# A nanobody against an actinomycete YrhB domain

The starting design is a 115-residue nanobody (VHH) that sits on a YrhB domain-containing protein from Actinomycetes through CDR2, CDR3 and part of its framework. Every structure and binding effect described here is a computational prediction rather than a measurement.

Target sequence: MILRDAWHRAQEMLDSTIRVRHPVEIVICAVVEHETAWAFAYNTRPFLENADFLAGLVGNGPVVVPKNGDSPFLASSARPILEQLDQLDQLASEA

Starting nanobody: EVQLVESGGGLVQTGDSLRLSCAASGSIDSISDMAWFRQAPGKQRELVARVNSGGIAGYADFAKVRFTISRDTAKQTVYLQMSSLRPEDTAVYYCAVLNPFASYWGQGTQVTVSS

The predicted pose of the binder on its target:
Amino acid sequence: MILRDAWHRAQEMLDSTIRVRHPVEIVICAVVEHETAWAFAYNTRPFLENADFLAGLVGNGPVVVPKNGDSPFLASSARPILEQLDQLDQLASEA
Amino acid sequence: EVQLVESGGGLVQTGDSLRLSCAASGSIDSISDMAWFRQAPGKQRELVARVNSGGIAGYADFAKVRFTISRDTAKQTVYLQMSSLRPEDTAVYYCAVLNPFASYWGQGTQVTVSS
């Protein structure tokens, strides 16, 4: 799965889940590639473009898009994303 | 991994000033913001102030006039100067480091403002 396809899947998830609850536009602002998945950070356009901190999301976990085609999901914001993905891969290999 | 230690809380009287400090250990990337939140008994945690790595700050409406956030990027430390304190400012104040992928929180410091 190439970045463009993963980005579109992440954006679709954001549009159907987080965007529905927020009147302002939700924008992907960062991406990290892991061996088995892509991870996308996002926030509101007013926060990202105008430093409108009251409009910004806090505690929102990144969207993970597995390269194998499995459904995207939200990861925790409480730990580094690469560590979370490493742990998920380790648990899957042990199962 | 980032660890945060708040200090400077305590018991003060209405009208007093108080300065909170929070130092982060571990690496903070250059795009991380630092922030103060508070949680009063029976209420949800709420943003007090947030400052980005470039020093641009934003404040909740209740804090705009009376509170000032600042940071020392070299020391990975954020401050909250609180003035004209009121009983409704009584809360646990939490320091946070926020980056696009993660949020890290301190254990909190109690601020109590007596009438």

Numbering runs sequentially along each chain rather than following an antibody scheme. In CDR3, Phe101 lies against the target's strands (Ala30, Val31, Val32, Ala39, Phe40 and Ala41) and reaches Pro62 and Ile81, while Ser103 forms a backbone hydrogen bond with target Ser77. The binder's Leu47 and Arg50 cover a helical patch of Phe47, Phe53 and Leu54. Its Phe37, Leu98 and Trp105 gather around target Val58, in a loop.

Each mutant is made from the best design so far, the incumbent, and compared with it.

## CDR2 and the helical patch

The first mutant combines Arg50→Phe and Gly58→Met. Arg50 rests on target Phe47 and Phe53, and Gly58 grazes Phe53. The pair produces a large loss in predicted binding, and no reliable pose emerges. Crowding near Phe53 is plausible, though neither replacement can be blamed alone.

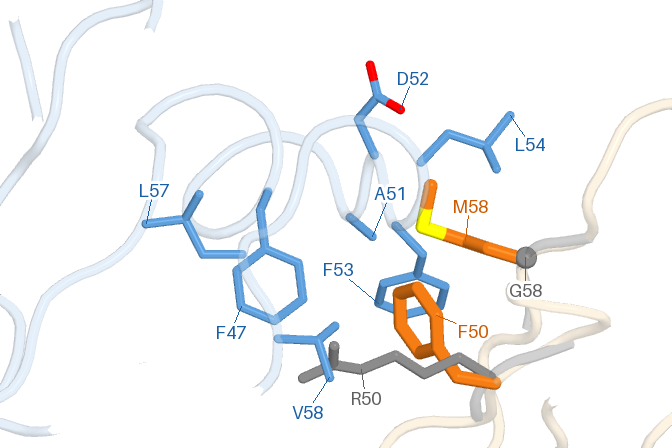
Arg50→Phe and Gly58→Met laid onto the earlier pose near target Phe47 and Phe53, with old side chains gray, new ones orange and target residues blue. Here and below, any dashes link polar atoms that lie close in one sampled model; the text follows the consensus of the predictions, so the two can differ.

## CDR3 and the strand face

Ser103→Ile alters the residue whose backbone bonds to target Ser77. Binding drops sharply, per the model, and the binder's placement becomes uncertain. Isoleucine has the same backbone groups, so its branched bulk may keep the chains from approaching closely.

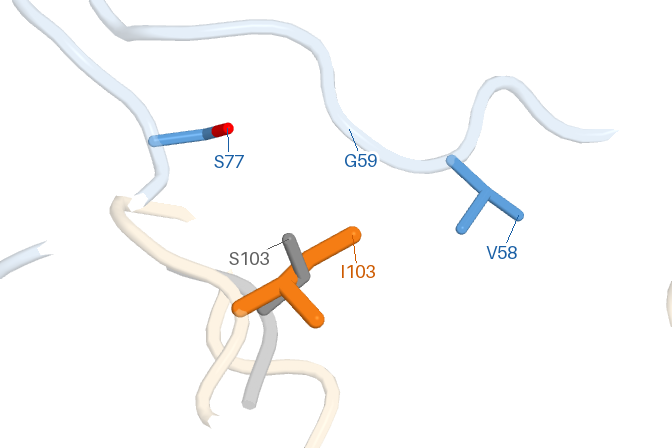
Ser103→Ile near target Val58, Gly59 and Ser77.

Consider Phe101→Ile, which removes the ring lying across the target's strands. It badly hurts predicted binding, leaving no trustworthy pose. Isoleucine is hydrophobic too, but probably too short and branched to cover this surface.

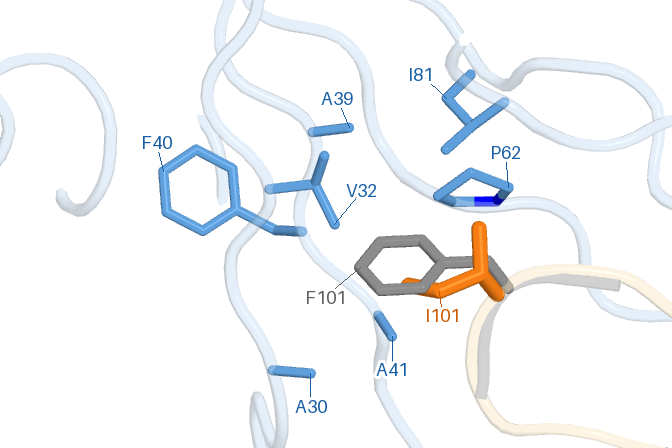
Phe101→Ile among target Ala30, Val32, Phe40, Ala41 and Ile81.

Phe101→Asp puts a carboxylate in place of the same ring. The result is a large loss in computed affinity, again without a dependable pose. Aspartate likely gives up the packing and brings a charge into nonpolar surroundings.

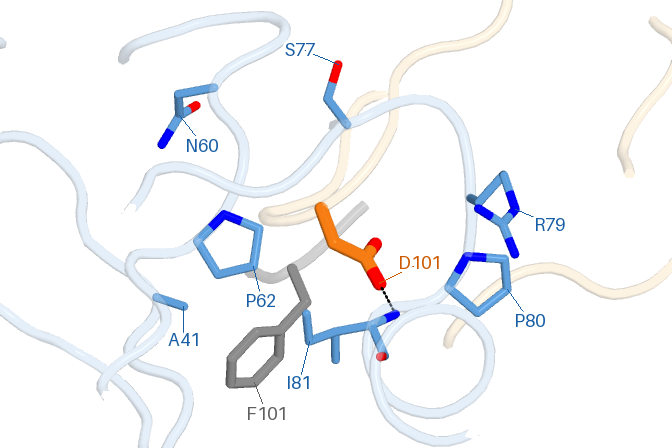
Phe101→Asp near target Ala41, Pro62 and Ile81.

## CDR2 around target Asn50, Ala51 and Phe53

Arg50→Gly and Ile56→Lys together remove the side chain on target Phe47 and Phe53 and change one that only brushes Ala51 and Phe53. They produce a gain in predicted binding, and this mutant becomes the incumbent. Gly50 hardly meets Phe53, while Lys56 lies against target Asn50 and Ala51. The binder's Asp33 now rests on Phe53, and Leu98 leaves Val58. Removing arginine may let Phe53 settle closer, but either replacement could be responsible.

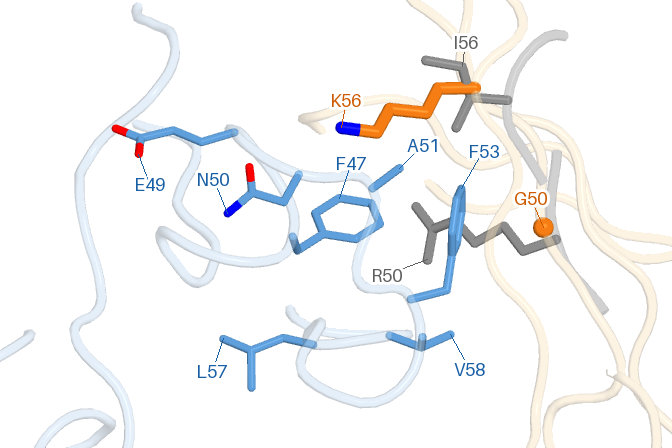
Arg50→Gly and Ile56→Lys near target Phe47, Asn50, Ala51 and Phe53.

Lys56→Gln takes the charge off the side chain on target Asn50 and Ala51. Modelled binding holds about steady, and the incumbent stays. Glutamine keeps only the Ala51 contact, suggesting that neither the charge nor the Asn50 contact is essential.

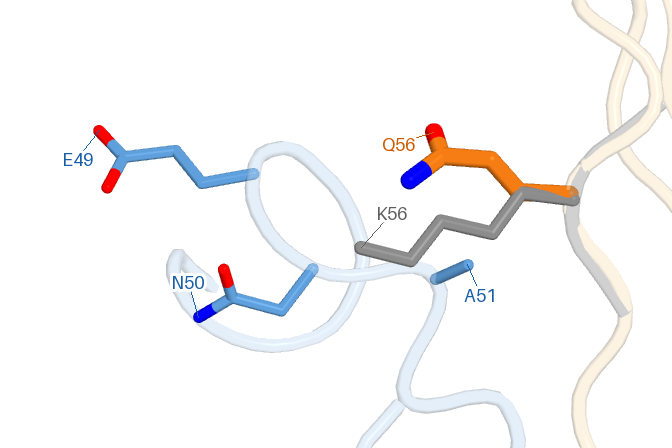
Lys56→Gln beside target Glu49, Asn50 and Ala51.

Next come Asn52→Phe and Lys56→Ser. The binder's Asn52 skims target Ala51 and Phe53, and Lys56 rests on Asn50 and Ala51. The pair greatly weakens predicted binding, and the model cannot place the binder with confidence. The ring may not fit, or serine may be too short; this mutant cannot separate the two.

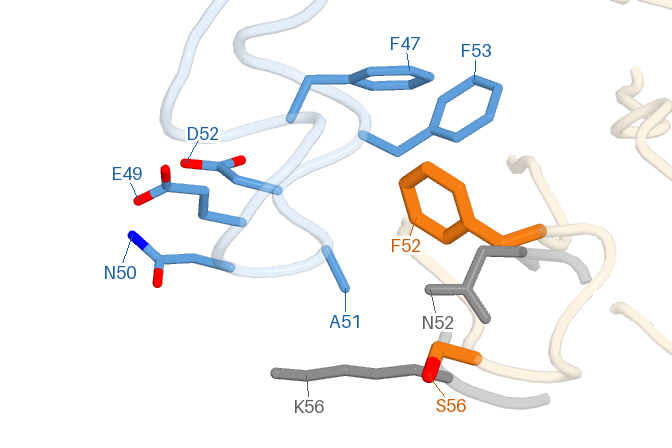
Asn52→Phe and Lys56→Ser near target Asn50, Ala51 and Phe53.

Gly58→Lys adds a long side chain where the binder lightly touches target Ala51 and Phe53. Computed affinity falls steeply, with no settled pose. Together with the methionine mutant, this suggests little room at position 58, or a backbone shape that needs glycine.

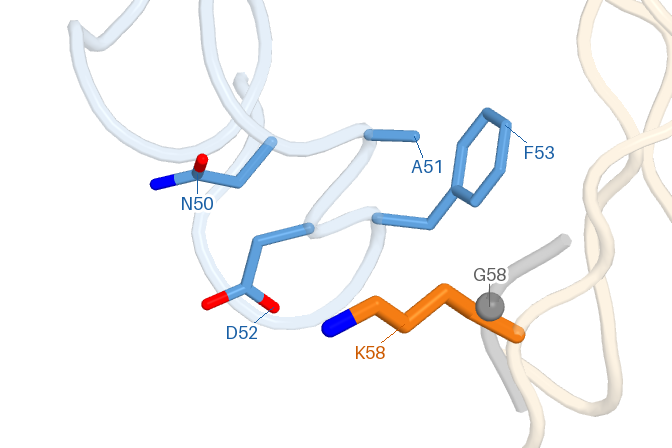
Gly58→Lys beside target Ala51, Asp52 and Phe53.

## The hydrophobic center and its rim

Gly50→Ile is paired with Ala102→Ser. Gly50 has only slight contact with target Phe53, as does Ala102 with Ser77 and Arg79. Together they produce a loss in predicted binding. Ile50 meets Phe53 and Ser102 meets Pro80; the binder's Pro100 gains packing on Ala41, and Phe101 a backbone hydrogen bond with Ile81. However, Asp33, Leu47 and Trp105 lose their contacts with target Phe53, Leu54 and Val58, respectively. The binder seems to shift toward its CDR3 side at the framework's expense, though the cause could be either replacement.

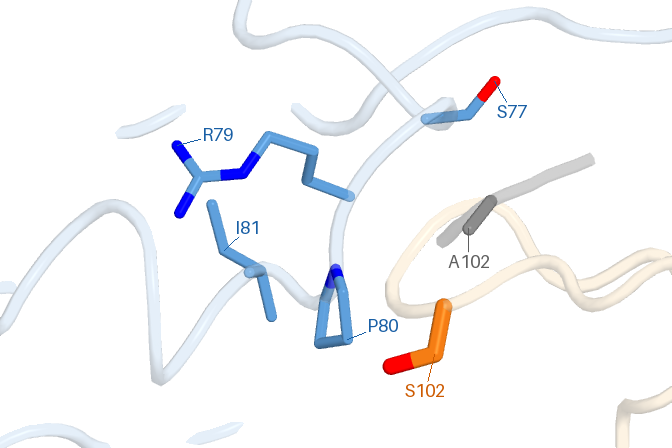
Ala102→Ser near target Ser77, Arg79, Pro80 and Ile81.

Gly50→Phe, alone, places a ring where glycine just reaches target Phe53. Binding plunges, per the model, and no credible pose remains. In this background, the space beside Phe53 appears too tight for another ring.

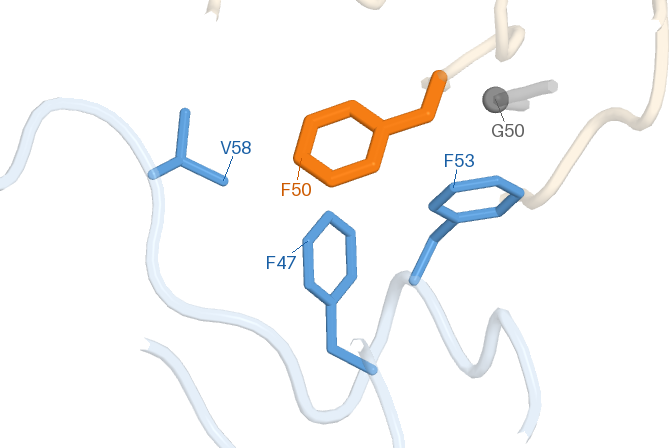
Gly50→Phe near target Phe47, Phe53 and Val58.

Now take Leu98→Ile, at a CDR3 residue that leans on target Phe53 in the incumbent. It leaves predicted binding essentially unchanged and is not carried forward. Isoleucine contacts Val58 instead, apparently trading one hydrophobic partner for another.

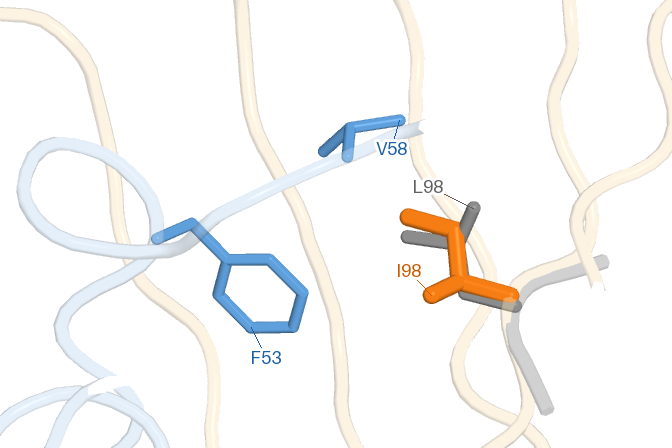
Leu98→Ile with target Phe53 and Val58.

Pro100→Lys replaces a residue in glancing contact with target Cys29, Ala30 and Ala41. The result is a gain in computed affinity, making this the new incumbent. Lys100 packs against Cys29 and Ala30 with no salt bridge seen, so the benefit may come from its long hydrocarbon stem or from a CDR3 freed of proline's constraint.

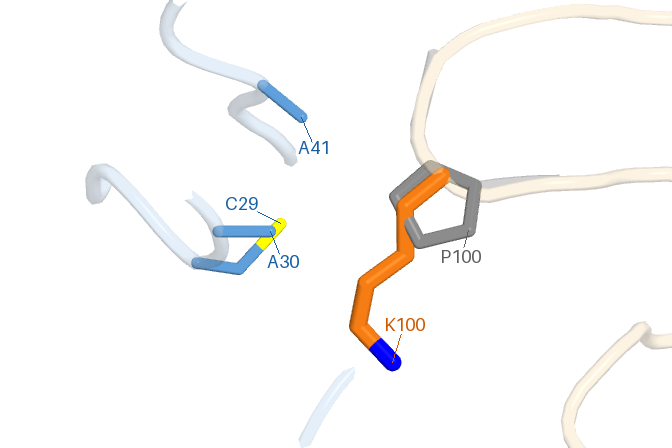
Pro100→Lys beside target Cys29, Ala30 and Ala41.

## CDR1 and the neighboring loops

Ile31→Ser changes a CDR1 residue that has no consistent contact with the target. It produces no net change in predicted binding, so Ile31 stays. Serine makes no lasting contact either, as fits a position outside the interface.

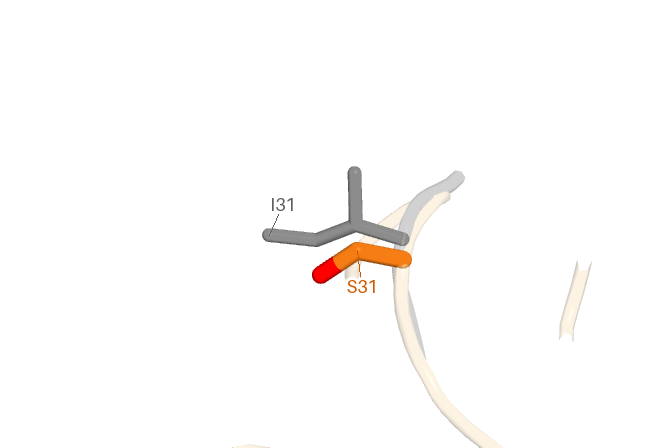
Ile31→Ser, with no target residue close enough to draw.

In CDR3, Lys100→Arg and Phe101→Leu change the side chain on target Cys29 and Ala30 and the ring spanning the strands. Modelled binding drops heavily. Arg100 keeps lysine's contacts and adds a hydrogen bond to the Cys29 backbone. Leu101 retains Val32, Ala41, Pro62 and Ile81 but loses Ala30, Val31, Ala39 and Phe40. Given the other position 101 mutants, the missing ring is the likelier cause, although arginine is not tested alone.

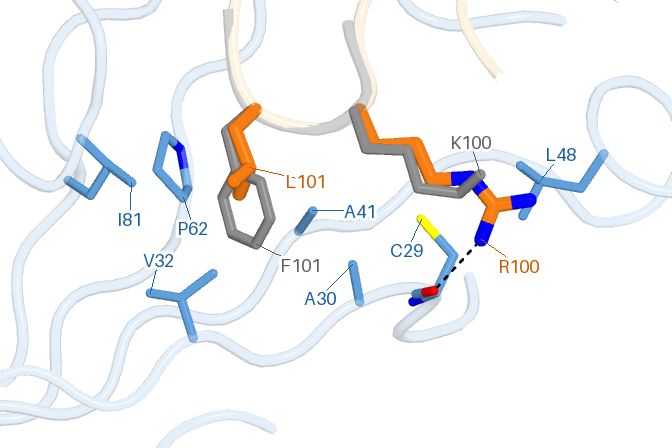
Lys100→Arg and Phe101→Leu near target Cys29, Ala30, Val32, Ala41 and Ile81.

Consider Asp33→Pro in CDR1, where aspartate rests on target Phe53. It helps predicted binding and becomes the incumbent. Proline keeps that contact, and the binder's Leu98 also closes on Phe53. A nonpolar ring probably suits this aromatic neighbor better than a carboxylate, and may steady the loop.

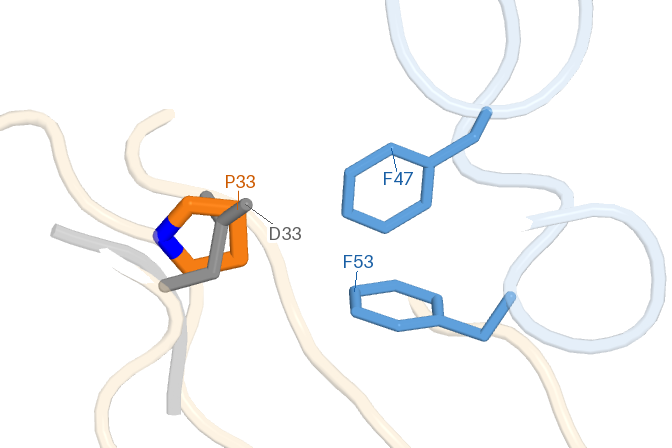
Asp33→Pro near target Phe47 and Phe53.

Gly50→Arg and Lys56→Ile restore the starting CDR2, replacing the glycine that grazes target Phe53 and the lysine on Asn50 and Ala51. Computed affinity suffers a large loss, and no convincing pose is found. Since the starting design accommodates both residues, context evidently matters. Arg50 might now compete with Pro33 for space at Phe53, but there are no contacts to confirm this.

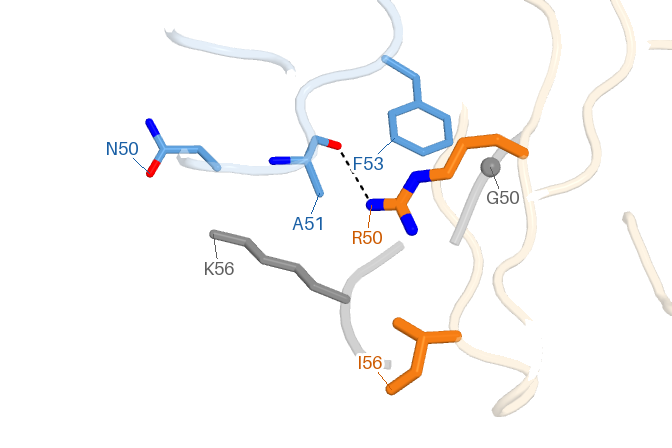
Gly50→Arg and Lys56→Ile near target Asn50, Ala51 and Phe53.

## The resulting complex

The best design carries Asp33→Pro, Arg50→Gly, Ile56→Lys and Pro100→Lys. It is predicted to bind far better than the start, with a confidently modelled interface.

Final nanobody: EVQLVESGGGLVQTGDSLRLSCAASGSIDSISPMAWFRQAPGKQRELVAGVNSGGKAGYADFAKVRFTISRDTAKQTVYLQMSSLRPEDTAVYYCAVLNKFASYWGQGTQVTVSS

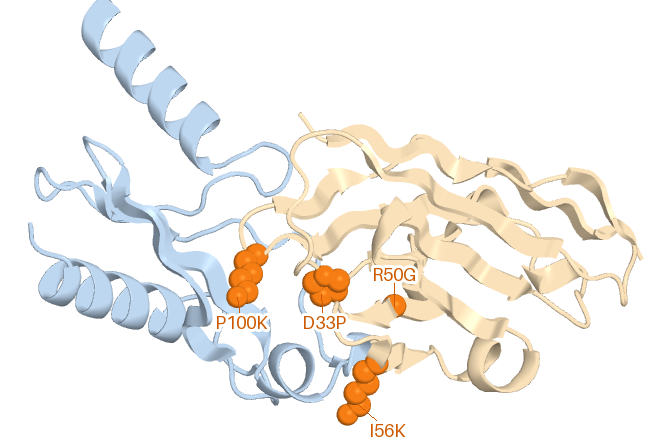
The whole final complex, with the target pale blue, the binder pale orange and side chains that differ from the start as orange spheres.

## What the target wants

The predictions favor phenylalanine at binder position 101, spread over the target's strands, Pro62 and Ile81. Beside it they favor Lys100 along Cys29 and Ala30, and a small Ser103 with its backbone bonded to Ser77.

Around target Phe53, they favor compact nonpolar packing from the binder's Pro33, Leu47 and Leu98, with glycine at positions 50 and 58. Framework Phe37 and Trp105 cover target Val58, though neither is varied. Lysine or glutamine serves at binder position 56, and isoleucine is tolerated at 98.

The changes to avoid, on these predictions, are aliphatic or acidic residues at 101, isoleucine at 103, and bulky side chains at 50 or 58. The binder's Glu1 also lies near target Glu83, a like-charge pairing whose effect remains untested.